# Design review: a minibinder for an arthropod phosphatase

The target was low molecular weight phosphotyrosine protein phosphatase from Arthropoda.

Target sequence: MVKSVLFVCLGNICRSPIADAVFQHIIKTRDVEAQWKVDSAALIGYHTGKSPDTRARETLKKHNVLYNGKAREITKNDFLTFDYIFGMDESNIRELTNSKPSSSSAQIFLLGDFDPEGDRIIRDPYYDSGSEGFEKCYQQCVRSCNGFLDKLDKDGNLKA

Starting binder: QSEYERRHEELKDRIPATFRRIFRIKRKLRENPGSAELKEQLRQAFAELDILMDQFYEEFLAPQ

Predicted complex (target, then binder):
């Protein structure tokens, strides 16, 4: 049975593309890629069709993580078709919760809740003058994506 | 505080606020899809976002 995960941030050019790319890399490394559908989306489609921020792309390239996705806006159908929907910060979670249809069984999680180091919030680095915040986002995504998969392997179920 | 730093903080506050306003308008449109007033408010908010995003890019991200 294929599981599905959607990573969401405000614009889908900084944080959620990194999470999307990192998760795809991890499931490939774990040899479970066939068991997963992975995607990312924006709360607001302002950047629809654009590649990720140059700093996000350079950060992924530095870690040899492939990514060719383009920004897109989350749809009502996403809530009906994805099993897990991750927000990067509490504002994302609030907006996702407010947008989820009552007919949806998708589980909405703060991605950083799975970080074994307890670094719960993946801050928006868009406004940074450099790339340091993108590297921190990358490291947080690695820890949290692994933490999520480890918990699934151990428990078989997740609770918010 | 320099004018550069003041502008950075101004845009860093205004851009997310504009995104949040867009989200609220889109939520209201779901409840009232035919509202010409809400559609115009949405157009104006995206137009403002364009201006702010262009200013931020030119002032803080573009190569000098």
């Amino acid at each position: 049975m294929v599981k599905s995960v959607l990573f969401v941030c405000l614009g889908n050019i900084c944080r959620s593309p990194i999470a999307d790319a990192v998760f795809q890399h991890i499931i490939k490394t774990r040899d479970v890629e066939a068991q997963w559908k992975v995607d990312s989306a924006a709360l607001i489609g302002y950047h629809t069709g654009k590649s990720p921020d140059t700093r996000a792309r350079e950060t992924l390239k530095k870690h040899n993580v492939l990514y060719n996705g383009k920004a897109r806006e989350i749809t009502k159908n996403d809530f009906l078709t994805f099993d897990y929907i991750f927000g990067m910060d509490e504002s994302n979670i609030r907006e996702l919760t407010n947008s989820k249809p009552s007919s949806s069984s998708a589980q909405i999680f703060l991605l950083g809740d799975f970080d074994p180091e307890g670094d719960r919030i993946i801050r928006d680095p868009y406004y940074d003058s450099g790339s340091e915040g993108f590297e921190k986002c990358y490291q947080q995504c690695v820890r949290s994506c692994n933490g999520f998969l480890d918990k699934l392997d151990k428990d078989g179920n997740l609770k918010a | 505080q320099s004018e550069y730093e003041r502008r950075h903080e101004e845009l860093k506050d205004r851009i997310p606020a504009t995104f949040r306003r867009i989200f609220r308008i889109k939520r209201k449109l779901r409840e009232n899809p035919g509202s010409a007033e809400l559609k115009e408010q949405l157009r104006q908010a995206f137009a403002e976002l364009d201006i702010l995003m262009d200013q931020f890019y030119e002032e803080f991200l573009a190569p000098q």

All structures and outcomes described here were computed, and none has been tested experimentally.

## The contacts around target Tyr46 and Ile44

Variant 1 applied L11A+D50Y+F56V to the starting design, the initial reference. Binder Leu11 had grazed target Tyr127, Asp50 had hydrogen-bonded to target Tyr46, and Phe56 had rested on target Tyr126 and Tyr127. The change seemed to hurt predicted binding badly. No reliable pose emerged. Shrinking Phe56 and removing the Asp50 carboxylate were both plausible causes.

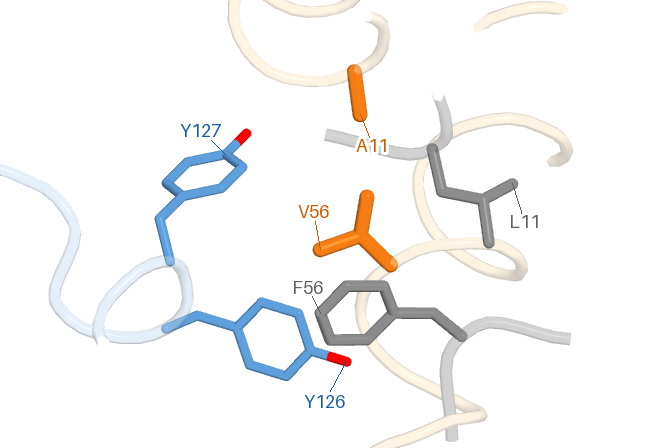
F56V and L11A near target Tyr126 and Tyr127, with old side chains gray, new ones orange and target residues blue. Each close-up shows one of several predicted models, with close polar atoms joined by dashes; the text goes by what most predictions agree on, which may be fewer bonds.

Variant 2, F19L+F23Y, altered two rings on the binder's first helix. Phe19 had touched target Leu10 and Ile44, and Phe23 had covered target Leu43, Ile44 and Glu95. The predicted binding call was a large loss. The binder could not be placed confidently, leaving it unclear whether the smaller leucine or the added hydroxyl mattered more.

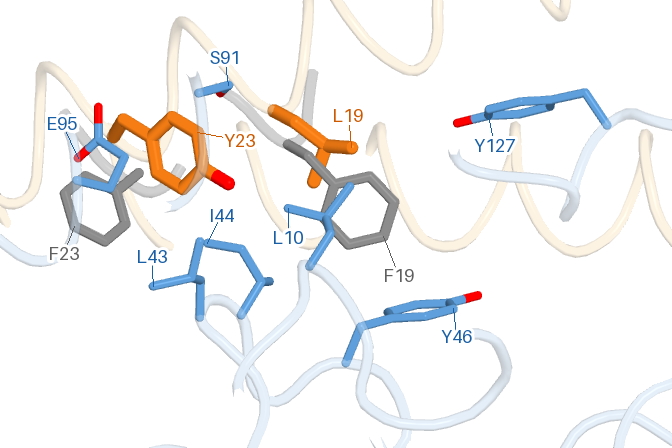
F23Y and F19L beside target Leu10, Leu43, Ile44 and Glu95.

Variant 3, F19V+F23V+D50F, replaced the same rings over target Ile44, along with the aspartate bonded to target Tyr46. The modelled hold on the target became much looser, with no dependable pose. Valine is short and branches next to the backbone, so it may have both left gaps and weakened the helix.

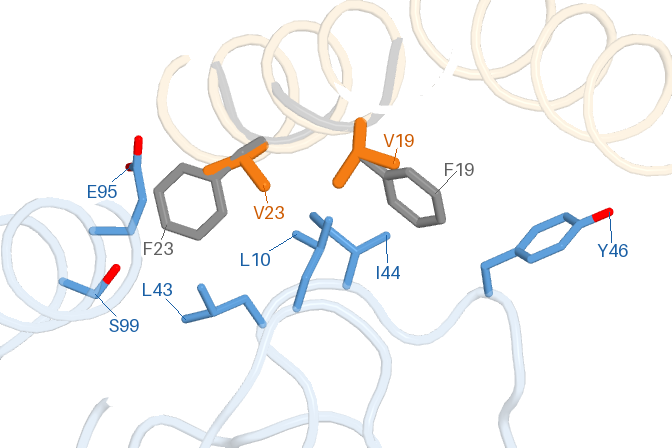
F23V and F19V, laid onto the reference pose, near target Leu10, Leu43, Ile44 and Glu95.

Variant 4, F46P+D50K+L61T, changed the binder's second helix. Phe46 had contacted target Ile44 and Tyr46, Asp50 had bonded to that tyrosine, and Leu61 had leaned on target Tyr126. These mutations appeared to do severe harm to predicted binding. Pro46 and Thr61 made no lasting contact. Target Tyr46 met binder Lys50 and gained a hydrogen bond from binder Asp54, but lost binder Leu49. The new bond probably could not offset the missing packing, and proline may have distorted the helix.

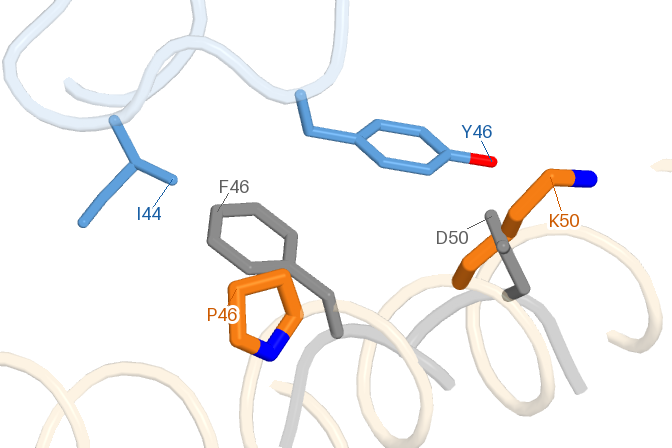
D50K and F46P beside target Ile44 and Tyr46.

Variant 5, F23L+D50R, replaced the ring over target Leu43, Ile44 and Glu95, and the acid bonded to target Tyr46. The computed binding call was a gain, and this variant became the reference. Binder Leu23 touched target Ile44 and Glu95, while Arg50 lay against target Tyr46 without the old hydrogen bond. Binder Lys26 gained a hydrogen bond to the backbone of target Leu43, and binder Arg30 formed a salt bridge with target Glu95. The smaller leucine may have let the helix settle into these polar contacts, and arginine's long side chain can pack well along an aromatic ring. Neither mutation was tested alone.

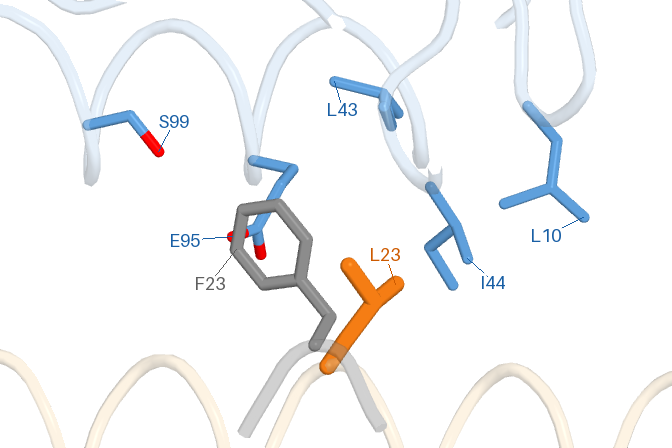
F23L among target Leu10, Leu43, Ile44, Glu95 and Ser99.

Variant 6 added H8Y+R50I to this new reference. Binder His8 had hydrogen-bonded to the backbone of target Tyr127, and Arg50 had lain along target Tyr46. The predicted hold was far looser, and no trustworthy pose remained. Tyrosine may have been too long to reproduce the histidine's bond, or isoleucine too short to stand in for arginine.

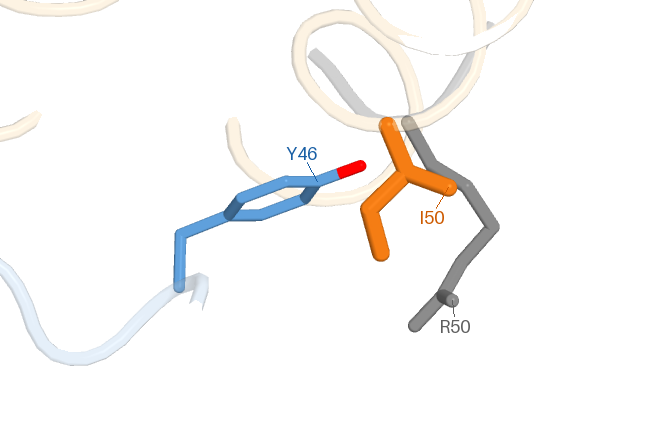
R50I, laid onto the reference pose, beside target Tyr46.

Variant 7, F19K+L23F, put a charge where Phe19 had met target Leu10 and Ile44, and restored the ring where Leu23 had met target Ile44 and Glu95. The pair seemed to hurt modelled binding greatly. The binder's placement was uncertain, but holding a charged amine against nonpolar side chains was a likely cost, perhaps compounded by the reversion.

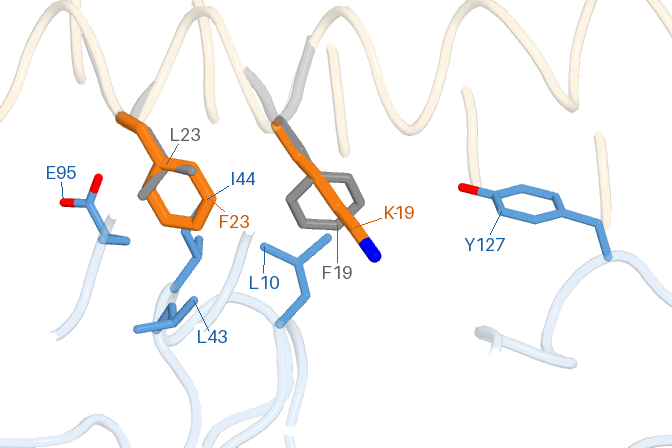
F19K and L23F, laid onto the reference pose, near target Leu10, Ile44 and Glu95.

## The target's Tyr126 and Tyr127 loop

Variant 8, I15F+L61Y, enlarged binder Ile15, which had rested on target Tyr127, and binder Leu61, which had rested on target Tyr126. The predicted binding call was a heavy loss. No convincing complex formed, possibly because the space beside these tyrosines suited aliphatic side chains better than additional rings.

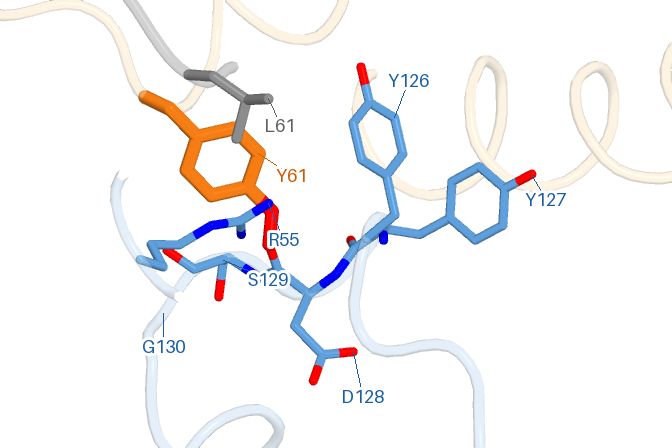
L61Y near target Arg55, Tyr126, Tyr127 and Asp128.

Variant 9, I15W+F56Y, changed Ile15 against target Tyr127 and Phe56 against both of the loop's tyrosines. The effect on the computed hold was a marked loosening. With no reliable pose, crowding was only an inference, although it fitted both aromatic replacements of Ile15. The new hydroxyl on binder Tyr56 may also have lacked a partner.

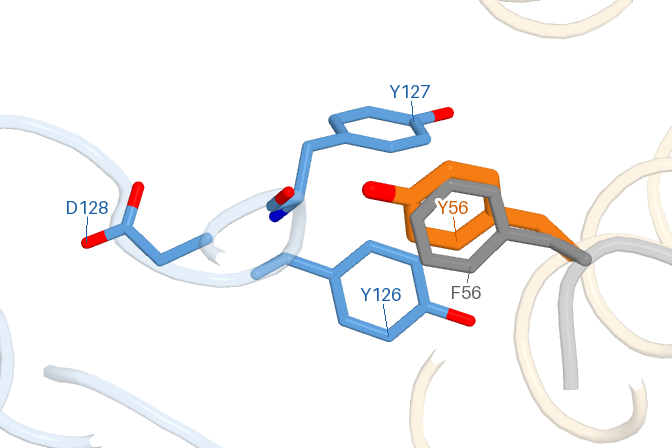
F56Y beside target Tyr126, Tyr127 and Asp128.

## The target's Ile44 patch and the interface edges

Variant 10 carried I22F+L23A+R30N. Binder Ile22 and Leu23 had shared target Ile44, while Leu23 had also touched target Glu95, the salt-bridge partner of binder Arg30. The change appeared very damaging to predicted binding and left the pose unresolved. Enlarging one side chain while trimming its neighbor probably spoiled the fit, and neutral asparagine could not preserve a salt bridge.

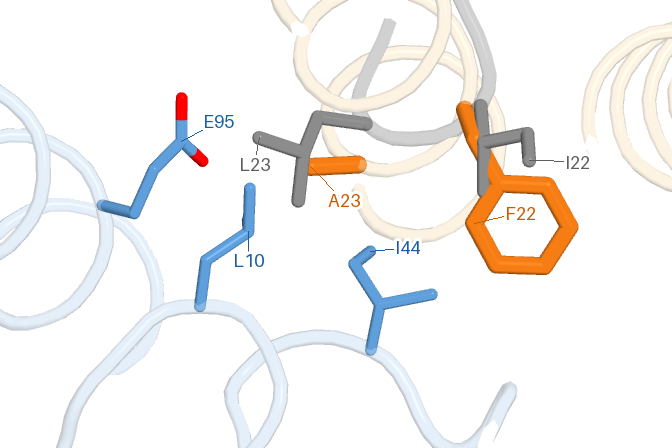
L23A and I22F near target Leu10, Ile44 and Glu95.

Variant 11 was K26R+L61Y. Binder Lys26 had bonded to the backbone of target Leu43 and paired with target Glu73, and Leu61 had touched target Tyr126. The modelled binding call was a large loss. Arg26 kept both of the lysine's interactions, while Tyr61 hydrogen-bonded to target Arg55 and the backbone of target Asp128. However, binder His8 lost its bond to target Tyr127, and binder Phe46 left target Tyr46. The new tyrosine may have shifted the binder, gaining hydrogen bonds at the expense of more useful contacts.

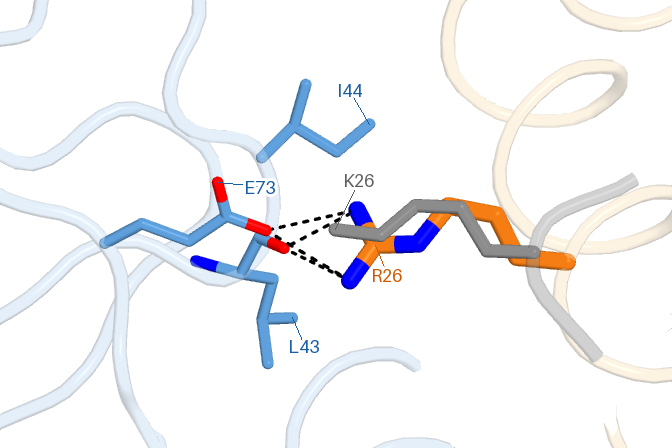
K26R beside target Leu43, Ile44 and Glu73.

Variant 12, F19I+L23I+L61M, kept all three binder positions hydrophobic. Phe19 had contacted target Leu10 and Ile44, Leu23 target Ile44 and Glu95, and Leu61 target Tyr126. The expected hold was much looser. Ile19 reached only target Leu10, Ile23 reached only target Ile44, and Met61 merely brushed target Arg55 and Tyr126. Binder His8 again lost its hydrogen bond. The thinner packing suggested that shape and reach mattered beyond hydrophobicity alone.

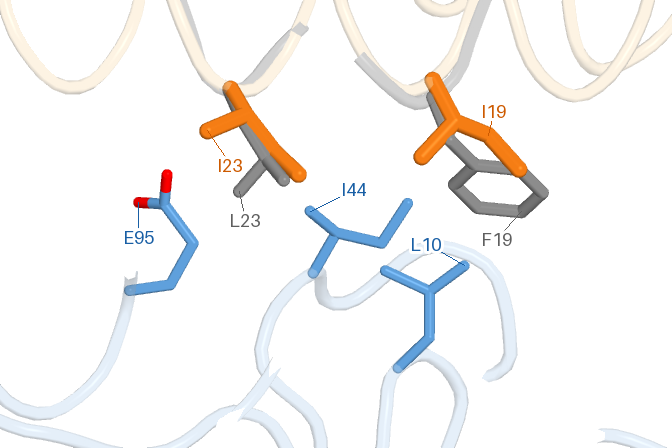
L23I and F19I beside target Leu10, Ile44 and Glu95.

Variant 13, K26F+F56M, replaced the lysine linking target Leu43 and Glu73, and the ring against target Tyr126 and Tyr127. The mutations seemed to weaken predicted binding sharply, and no credible pose was found. Phenylalanine could supply neither of the lysine's polar interactions, and flexible methionine may have been a poor substitute for a flat ring.

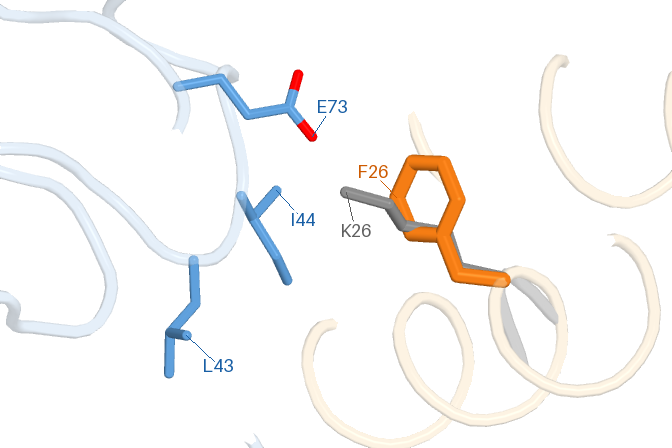
K26F, laid onto the reference pose, near target Leu43, Ile44 and Glu73.

Variant 14 combined H8E+R30V+F56I. Binder His8 had bonded to the backbone of target Tyr127, Arg30 had paired with target Glu95, and Phe56 had covered target Tyr126 and Tyr127. The computed binding call was a steep loss. The binder had no well-defined placement, perhaps because contacts at both ends of the interface were disturbed together.

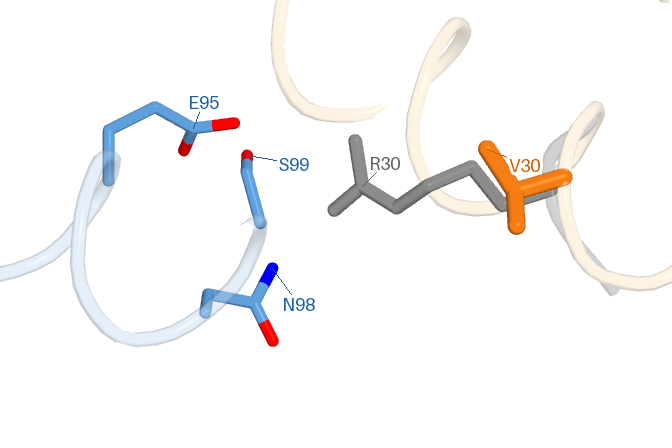
R30V, laid onto the reference pose, near target Glu95, Asn98 and Ser99.

## The span from target Tyr127 to Ile44

Variant 15 was K12I+I22L+F46V. Binder Lys12 had lain against target Tyr127, Ile22 against target Ile44, and Phe46 against target Ile44 and Tyr46. The predicted hold loosened greatly, and the pose was too uncertain to interpret. Valine probably could not span what Phe46 had covered, though either other mutation might have contributed.

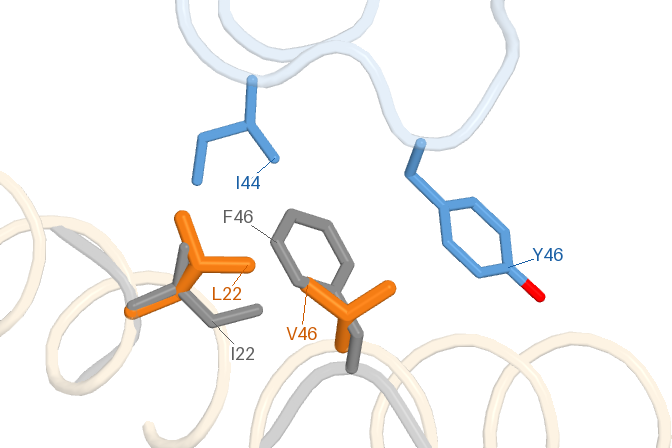
F46V and I22L, laid onto the reference pose, beside target Ile44 and Tyr46.

Variant 16, R14Q+P16Q+F19Q, placed three glutamines in the binder's first helix. Arg14 had made no consistent contact, Pro16 had touched target Tyr127, and Phe19 had touched target Leu10 and Ile44. The change seemed to help predicted binding, and this variant became the reference. Gln14 still had no stable partner, Gln16 and Gln19 kept their predecessors' contacts, and binder His8 added packing against target Tyr127. Removing a proline may have made the helix more regular. Glutamine is uncharged and unbranched near the backbone, which might suit position 19, but the contacts did not show which mutation mattered.

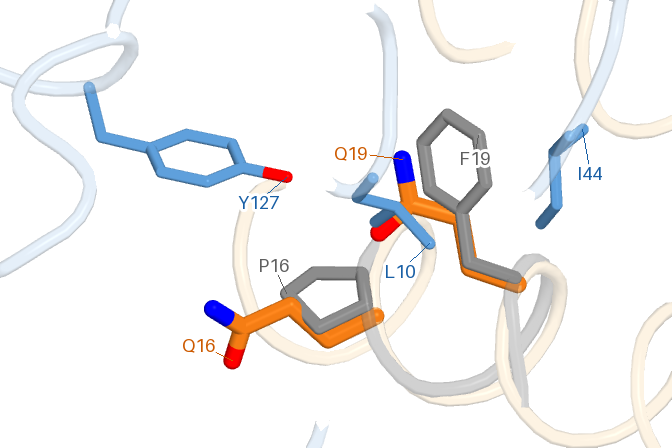
F19Q and P16Q beside target Leu10, Ile44 and Tyr127.

## The whole interface

Variant 16 was the best design overall. It carried R14Q+P16Q+F19Q+F23L+D50R, had a confidently modelled interface, and was predicted to bind far better than the start.

Final binder: QSEYERRHEELKDQIQATQRRILRIKRKLRENPGSAELKEQLRQAFAELRILMDQFYEEFLAPQ

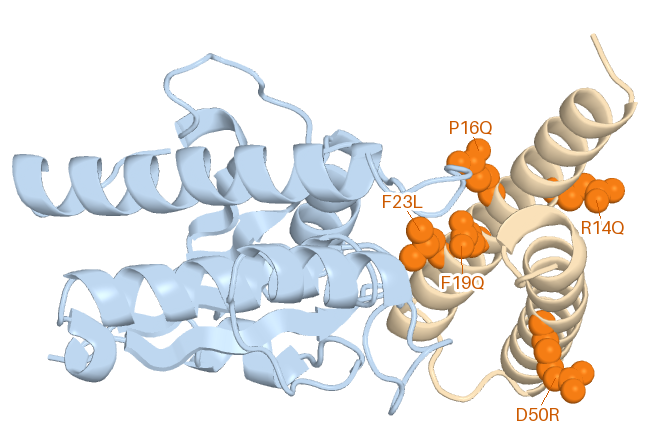
The final complex, with the target pale blue, the binder pale orange and side chains that differ from the start as orange spheres.

The predictions favored close packing against the target's loop residues, although every variant combined mutations, so preferences at single positions remained inferences. At target Tyr126 and Tyr127, they favored binder His8 for a backbone hydrogen bond, with Lys12, Ile15 and Gln16 alongside, a phenylalanine at 56 and a leucine at 61. Target Tyr46 was best served by the nonpolar binder residues Phe46, Leu49 and Met53, together with the long side chain of Arg50.

Around target Leu10, Leu43 and Ile44, the favored binder had glutamine at 19, where phenylalanine also served, isoleucine at 22 and leucine at 23. Binder Lys26 supplied a positive charge for target Glu73 and a hydrogen bond to the backbone of target Leu43. Binder Arg30 ended up bonded to target Ser99 instead of Glu95, suggesting a need for a long hydrogen-bond donor more than for one particular salt bridge.

The predictions disfavored variants with aromatic rings at binder position 15, valine or isoleucine at 19 and 23, lysine at 19, or hydrophobic residues at 50. They also disfavored every variant that replaced His8, Ile22, Lys26, Arg30, Phe46, Phe56 or Leu61, even when new hydrogen bonds appeared.